# Fitting a minibinder to a WXG100 protein

The surface covered by the binder in this study was mostly helical. It mixed aliphatic and aromatic side chains with acidic and polar ones, and took in a loop near the end of the chain. It belonged to a WXG100 family type VII secretion target from Eubacteriales.

Target sequence: MIIEVNHKTLRTVATAIKNYCSFQESEMNLADAEIKSMLLSGWLGPDAQQFGREWECINEKGSTSAELRESLENLAENLIACANEYQTAQEDSVNEASLLPKYFYW

Starting minibinder, 94 residues: DDDDDDEEKEEKAKEFIKILKRFSNLDKIQKEVLELLKELKEFFKDNEEIVEIIEDLIELLIISAGGEDDDDEEEKKEKIVEKLQERIKKLKKQ

This is the structural model for those sequences.
Amino acid sequence: MIIEVNHKTLRTVATAIKNYCSFQESEMNLADAEIKSMLLSGWLGPDAQQFGREWECINEKGSTSAELRESLENLAENLIACANEYQTAQEDSVNEASLLPKYFYW
Amino acid sequence: DDDDDDEEKEEKAKEFIKILKRFSNLDKIQKEVLELLKELKEFFKDNEEIVEIIEDLIELLIISAGGEDDDDEEEKKEKIVEKLQERIKKLKKQ
Repeated sequence: MIIEVNHKTLRTVATAIKNYCSFQESEMNLADAEIKSMLLSGWLGPDAQQFGREWECINEKGSTSAELRESLENLAENLIACANEYQTAQEDSVNEASLLPKYFYW
Repeated sequence: DDDDDDEEKEEKAKEFIKILKRFSNLDKIQKEVLELLKELKEFFKDNEEIVEIIEDLIELLIISAGGEDDDDEEEKKEKIVEKLQERIKKLKKQ
């Protein structure tokens, strides 16, 4: 299925990406609270300690998940910028190819 | 009392199920974003710099959501993150 390319499509994708980032962060925060609650309630031993350490690596600042979220947010901002340029080109009846950003701003 | 032990085990299982539900929710939304990224790649296919960023994001998204924890996969994640950080740093300085 080919998505028709226009500024509305770019905005819809950017919004979906931003929603994913917000949802991922919220779910990770809730999981963190629930995991810590389970560990405090008596799940002990080497398996529990290892699970807790692996979770901390996934959840902490600088982790792969945090870097992915930041990169996706930057992409969404660049998609919005492209959408603004496409909208302006359509309103002015200018050649849209000449207005494609030569560089994403990150 | 054996009844107290069974209730305690059931409560711990319910807490674990909540955690699994969180991961299931993340997996569902991840698949939606992955499809959107593939469509963006087609839209920007004539811009190699953007395509490379999107391809790295797709790969990072797949690995972060469900990869097995082995040494090779961890090295891939670190390399992808380093490439993305370098690309983003260059663009921000322009």

Nothing was measured at the bench: every structure and outcome was computed. The starting binder, which could not be placed reliably on the target, served as the first lead.

## Round 1: Q85->K

Binder Q85, in helix 3, had no assignable partner and was changed to lysine. Against the current lead, the mutant likely tied on predicted binding and was not kept. With the added charge, the binder's position remained unresolved.

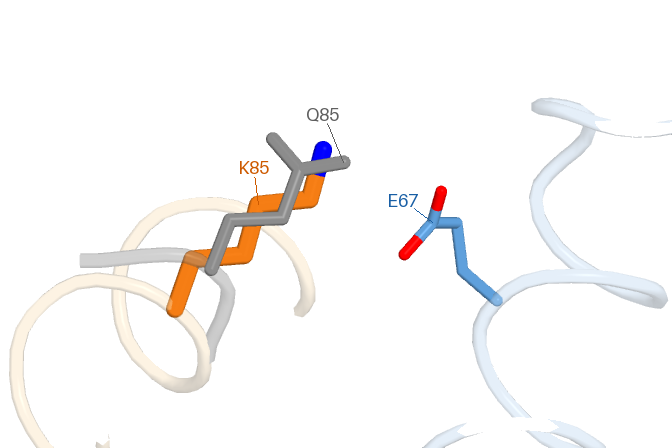
Q85->K near target E67, with the old side chain gray, the new one orange and the target's residues blue. In every panel, a dashed line is a polar contact in that particular model; the text goes by what most predictions agree on, which may be fewer bonds.

## Round 2: Q94->V

Valine replaced Q94, the binder's terminal loop residue, whose contacts were likewise unknown. This mutation made little difference to predicted binding and was set aside. There was still no dependable complex to interpret.

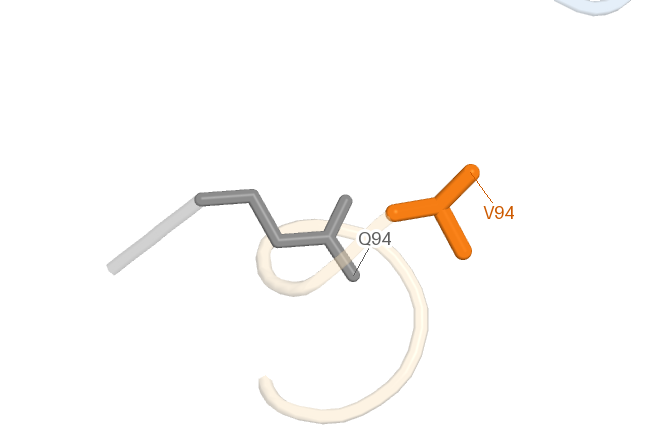
Q94->V, with the old binder laid onto the new pose and no target residue close enough to draw.

## Round 3: F23->K/L26->F

In binder helix 1, F23 became a charged lysine and L26 a bulkier phenylalanine; neither had defined contacts. Following these mutations, the complex showed impaired predicted binding, and both were dropped. Placement remained uncertain, so contacts could not explain the decline.

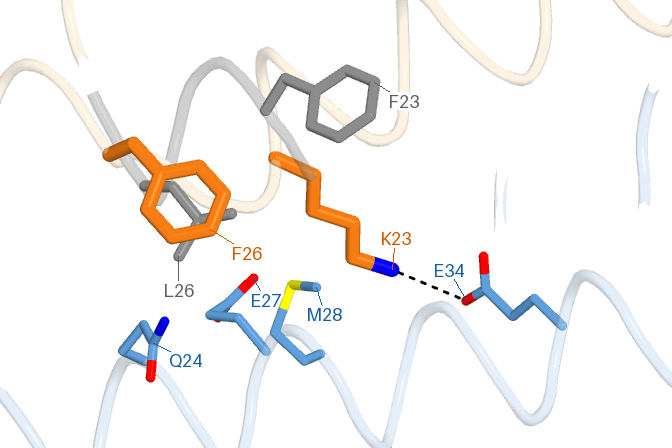
F23->K/L26->F near target Q24, E27, M28 and E34, with the old binder laid onto the new pose.

## Round 4: V33->L

Binder V33, in helix 1 and also without known partners, was lengthened to leucine. The prediction classed this mutant as affinity-enhancing, and it became the current lead.

The binder now took a defined position, with L33 against target I17, Y20 and L72. Leucine reaches farther than valine and suits a helix better, so it may have both steadied helix 1 and anchored it in this hydrophobic patch.

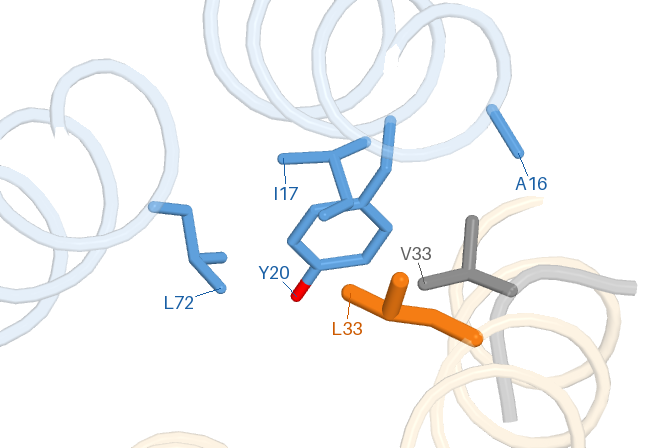
V33->L among target A16, I17, Y20 and L72.

## Round 5: D70->P/Q85->K

Binder loop residue D70 became proline, and Q85 again became lysine. Neither had touched the target consistently. As a result of the pair, predicted affinity was gained, and both were carried forward.

The new residues found no lasting partners either, although binder Q30 now leaned on target Y20. A stiffer loop or reduced negative charge facing an acidic target might have contributed. The earlier tie for Q85->K came in a binder with no settled position, so it could not apportion the credit here.

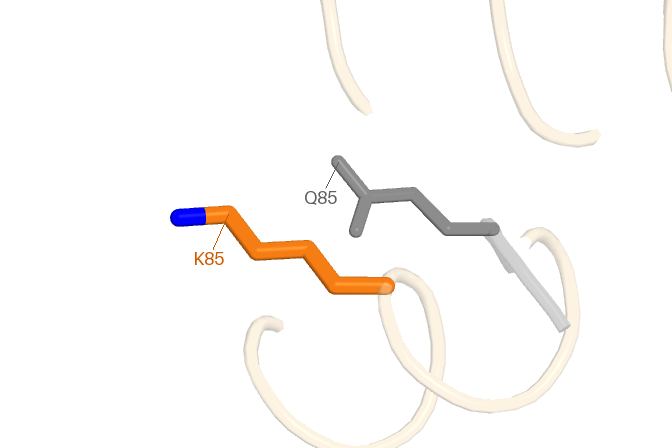
Q85->K, with no target residue close enough to draw.

## Round 6: I29->W

Binder I29, in helix 1, lay against target Y20 and F23 and was exchanged for tryptophan. The essential point about this mutation was that it greatly weakened the predicted interaction, and it was discarded.

The binder could no longer be placed with confidence. The large indole probably had too little room beside the target's aromatic rings.

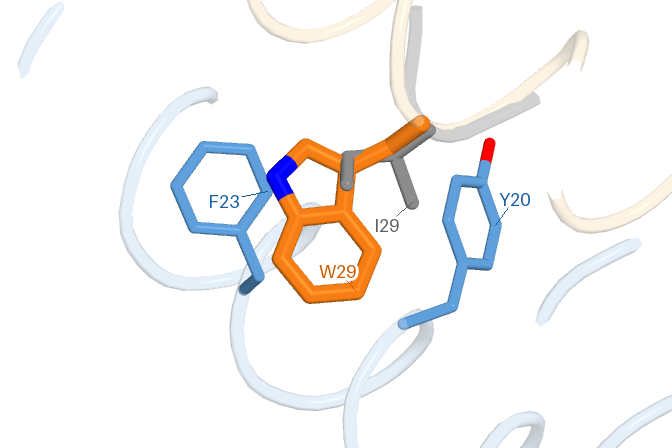
I29->W beside target Y20 and F23.

## Round 7: I29->A

The same isoleucine, resting on target Y20 and F23, was next changed to alanine. Against the current lead, this mutant likely won on predicted binding, and it took over.

Binder A29 kept both aromatic partners, and binder K18 gained a salt bridge to target E34. Read with the tryptophan result, this suggested a close approach between helices, where a methyl group sufficed and extra bulk interfered.

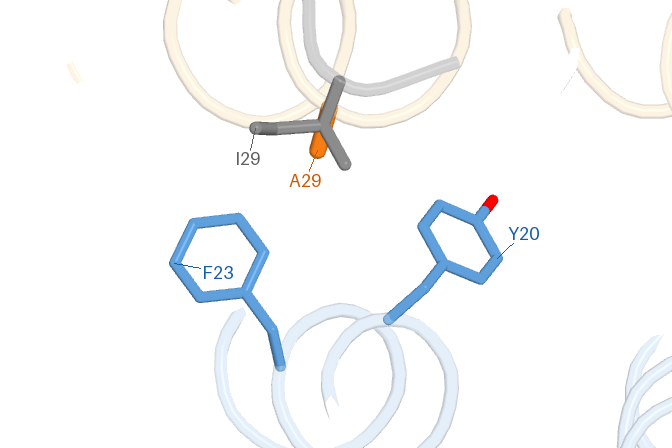
I29->A beside target Y20 and F23.

## Round 8: F43->Q

Glutamine replaced binder F43, which sat late in helix 1 against target N6, L10 and Y86. This mutation hurt predicted binding severely, and phenylalanine stayed.

Q43 only grazed target N6 and T9, and the binder shifted. Its L57 and L91 reached target L75 and C82, but its L40 and F44 left target L75 and L79, and its K18 salt bridge broke. The ring had probably secured this end of the helix through nonpolar packing that an amide could not supply.

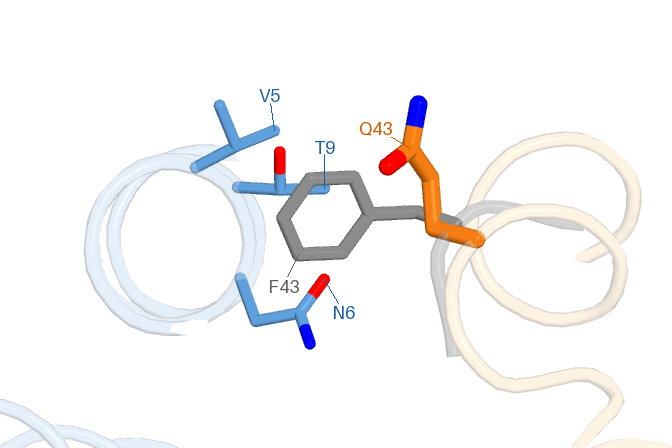
F43->Q near target V5, N6 and T9, with the old binder laid onto the new pose.

## Round 9: I19->K/L26->T

Both mutations fell in binder helix 1, where I19 contacted target E34, I35 and M38, and L26 met target F23, Q24 and E27. Following the exchange, the complex showed sharply impaired predicted binding, and the pair was rejected.

K19 had no stable partner, and T26 retained only target F23. The binder moved, bringing its F16, L20 and L36 against target F51, W55 and V13, while its K18 and R22 lost target E34 and A31. Reduced hydrophobic coverage was a plausible cause, though neither mutation was tested alone.

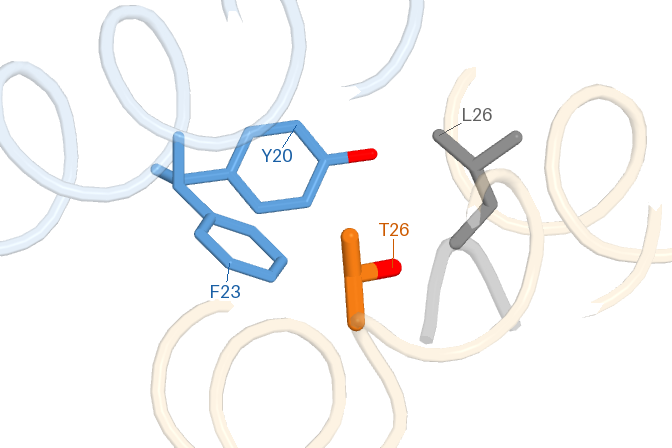
L26->T near target Y20 and F23, with the old binder laid onto the new pose.

## Round 10: E15->N/F23->S

In binder helix 1, E15 brushed target M38 and F23 rested on target W55; they became asparagine and serine. The mutant was computed to be affinity-reducing and was not retained.

N15 sat more fully against target M38, but S23 made no persistent contact. The salt bridge from binder K18 disappeared, as did the contact of binder F44 with target L100. Losing the aromatic pairing may have mattered, although the two mutations could not be separated.

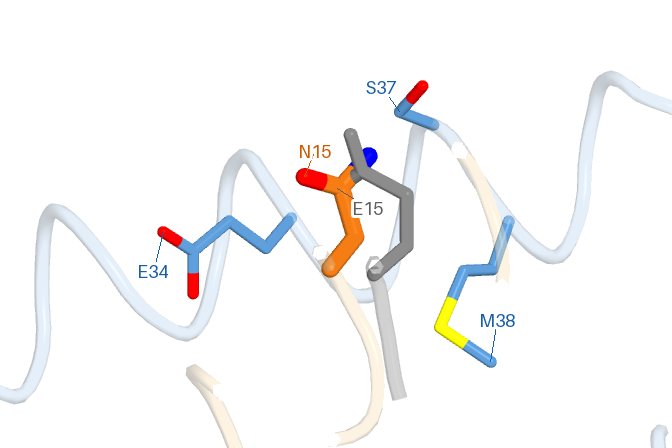
E15->N near target E34, S37 and M38.

## Round 11: N25->Q

Binder N25, in helix 1 beside target F23, was extended to glutamine. As a result, predicted affinity was neither appreciably gained nor lost, and the current lead stood.

Q25 met the same ring despite a shift in the binder's position. Either amide apparently served about equally well.

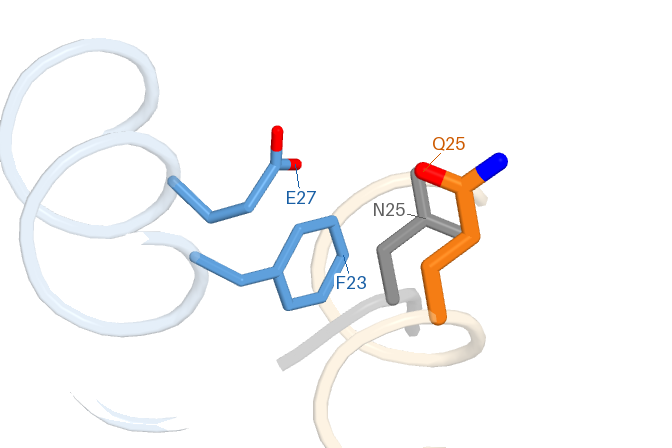
N25->Q near target F23 and E27.

## Round 12: I19->L/L91->F

Binder I19, against target E34, I35 and M38, became leucine, while L91 in helix 3, against target W106, became phenylalanine. What mattered about this pair was that it strengthened the predicted interaction, and both entered the current lead.

L19 nestled among target A31, I35 and F51, F91 stayed with target W106, and binder F23 gained target A31. Leucine's different branching may have improved the fit, or the new ring may have suited the tryptophan; neither effect was isolated.

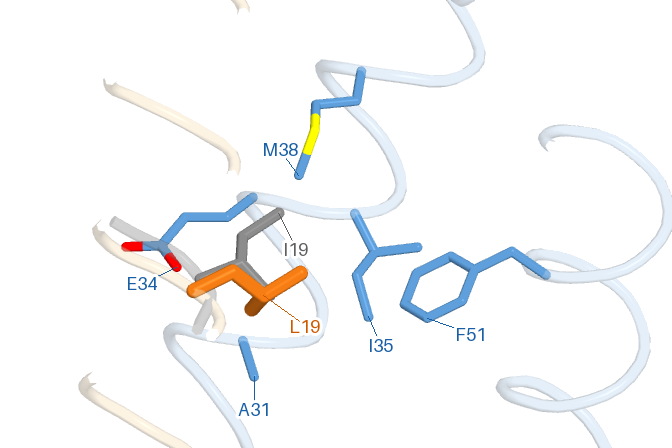
I19->L among target A31, E34, I35, M38 and F51.

## Round 13: E73->I

Binder E73, a loop residue without a regular target partner, became isoleucine. Against the current lead, the mutant likely tied on predicted binding and was left behind. I73 formed no lasting contact either, so its hydrophobic surface presumably had little to offer.

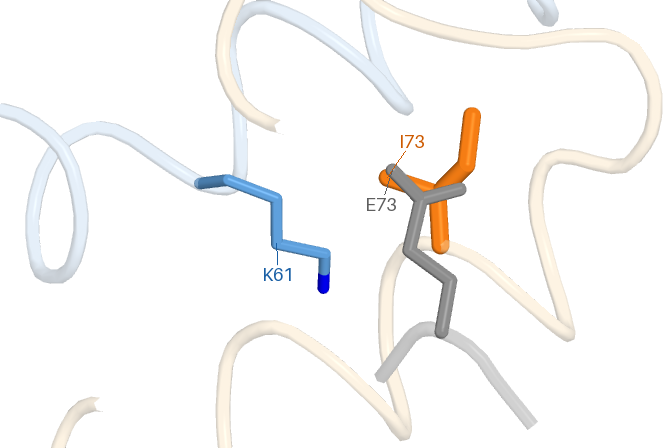
E73->I near target K61.

## Round 14: L36->Y

Tyrosine replaced binder L36, which touched target V13 from helix 1. This mutation left predicted binding about where it was, and leucine remained.

Y36 reached target A16 as well as V13. The site seemed to have room for a ring without rewarding the extra contact.

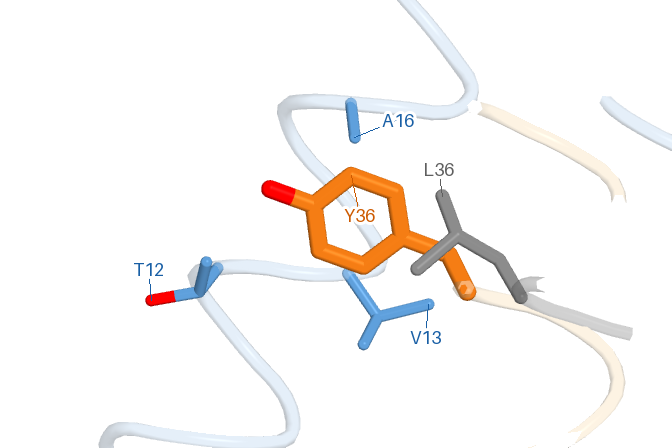
L36->Y near target T12, V13 and A16.

## Round 15: E15->R/F23->H

Binder E15, lightly touching target M38, became arginine, and binder F23, against target A31 and W55, became histidine. Following these mutations, the complex showed poorer predicted binding, and neither was kept.

R15 formed a salt bridge with target E34, hydrogen-bonded to S37 and lay along M38, while H23 merely skimmed target I58. Binder L19 gained contact with target E34, but binder K18 and R22 lost their bridges to it, and binder L57 left target L72.

Arginine may simply have displaced other partners of the same carboxylate. All three replacements of binder F23 accompanied a decline, suggesting that its nonpolar ring mattered, but each came with a second mutation.

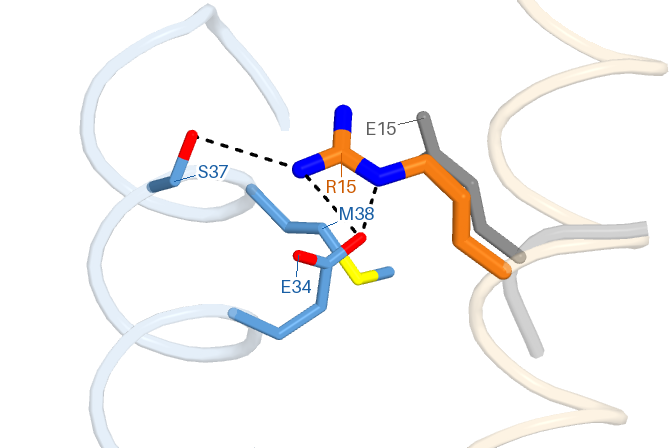
E15->R near target E34, S37 and M38.

## Round 16: Q30->D/K77->R

Binder Q30, in helix 1 and by now only just touching target Y20, became aspartate. Binder K77, in helix 3 against target T64, became arginine. As a result, predicted affinity rose, and both were kept.

D30 hydrogen-bonded to target Y20, whose hydroxyl is a natural donor to a carboxylate, while R77 made glancing contact with target I58. Binder L57 gained target S71 and L75, and binder L60 gained target E67. Binder K85 lost a bridge to that glutamate, and binder I88 left target W106. Either the hydrogen bond or closer seating of helix 2 could have helped, and neither mutation could be credited alone.

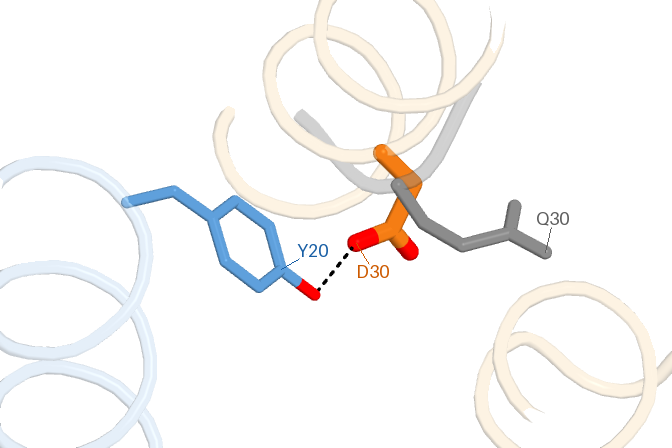
Q30->D beside target Y20.

## The resulting design

The round 16 design was the best overall, with far better predicted binding than the start and a confidently modelled interface. It carried I19->L/I29->A/Q30->D/V33->L/D70->P/K77->R/Q85->K/L91->F.

Final sequence: DDDDDDEEKEEKAKEFIKLLKRFSNLDKADKELLELLKELKEFFKDNEEIVEIIEDLIELLIISAGGEDPDDEEEKREKIVEKLKERIKKFKKQ

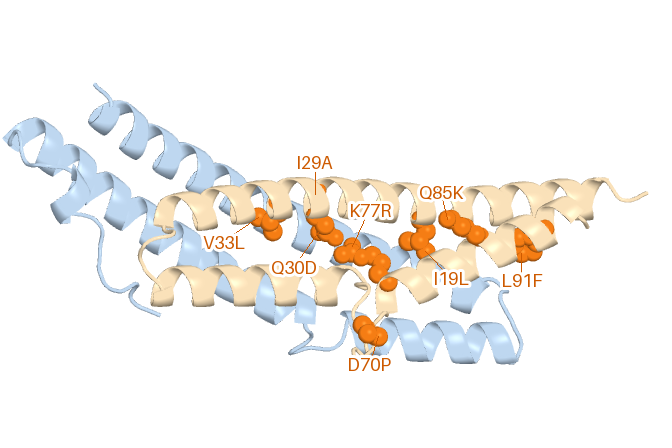
The whole final complex, with the target pale blue, the binder pale orange and side chains that differ from the start as orange spheres.

## What the target asked of a binder

The predictions favored a long hydrophobic face on binder helix 1. The clearest evidence supported leucine at 33 against target Y20 and L72, a small alanine at 29 against target Y20 and F23, and phenylalanine at 43 against target L10. Paired mutations pointed less firmly to leucine at 19 near target I35 and M38, phenylalanine at 23 on target W55, leucine at 26 beside target Q24 and E27, and aspartate at 30 for target Y20.

Other contacts appeared in the model but were never varied. Binder L40 and F44 covered target L79, binder I50 and I53 met target F104, and binder L57, L60 and L61 lined the target helix bearing L68 and L75. Basic binder residues K18, R22, K83 and R87 paired with the target's acidic E27, E34, D47 and E54.

Mutations at binder positions 25, 36 and 73 brought no clear predicted benefit. The predictions disfavored tryptophan at 29, glutamine at 43, and combinations that put polar or charged side chains at 19, 23 or 26.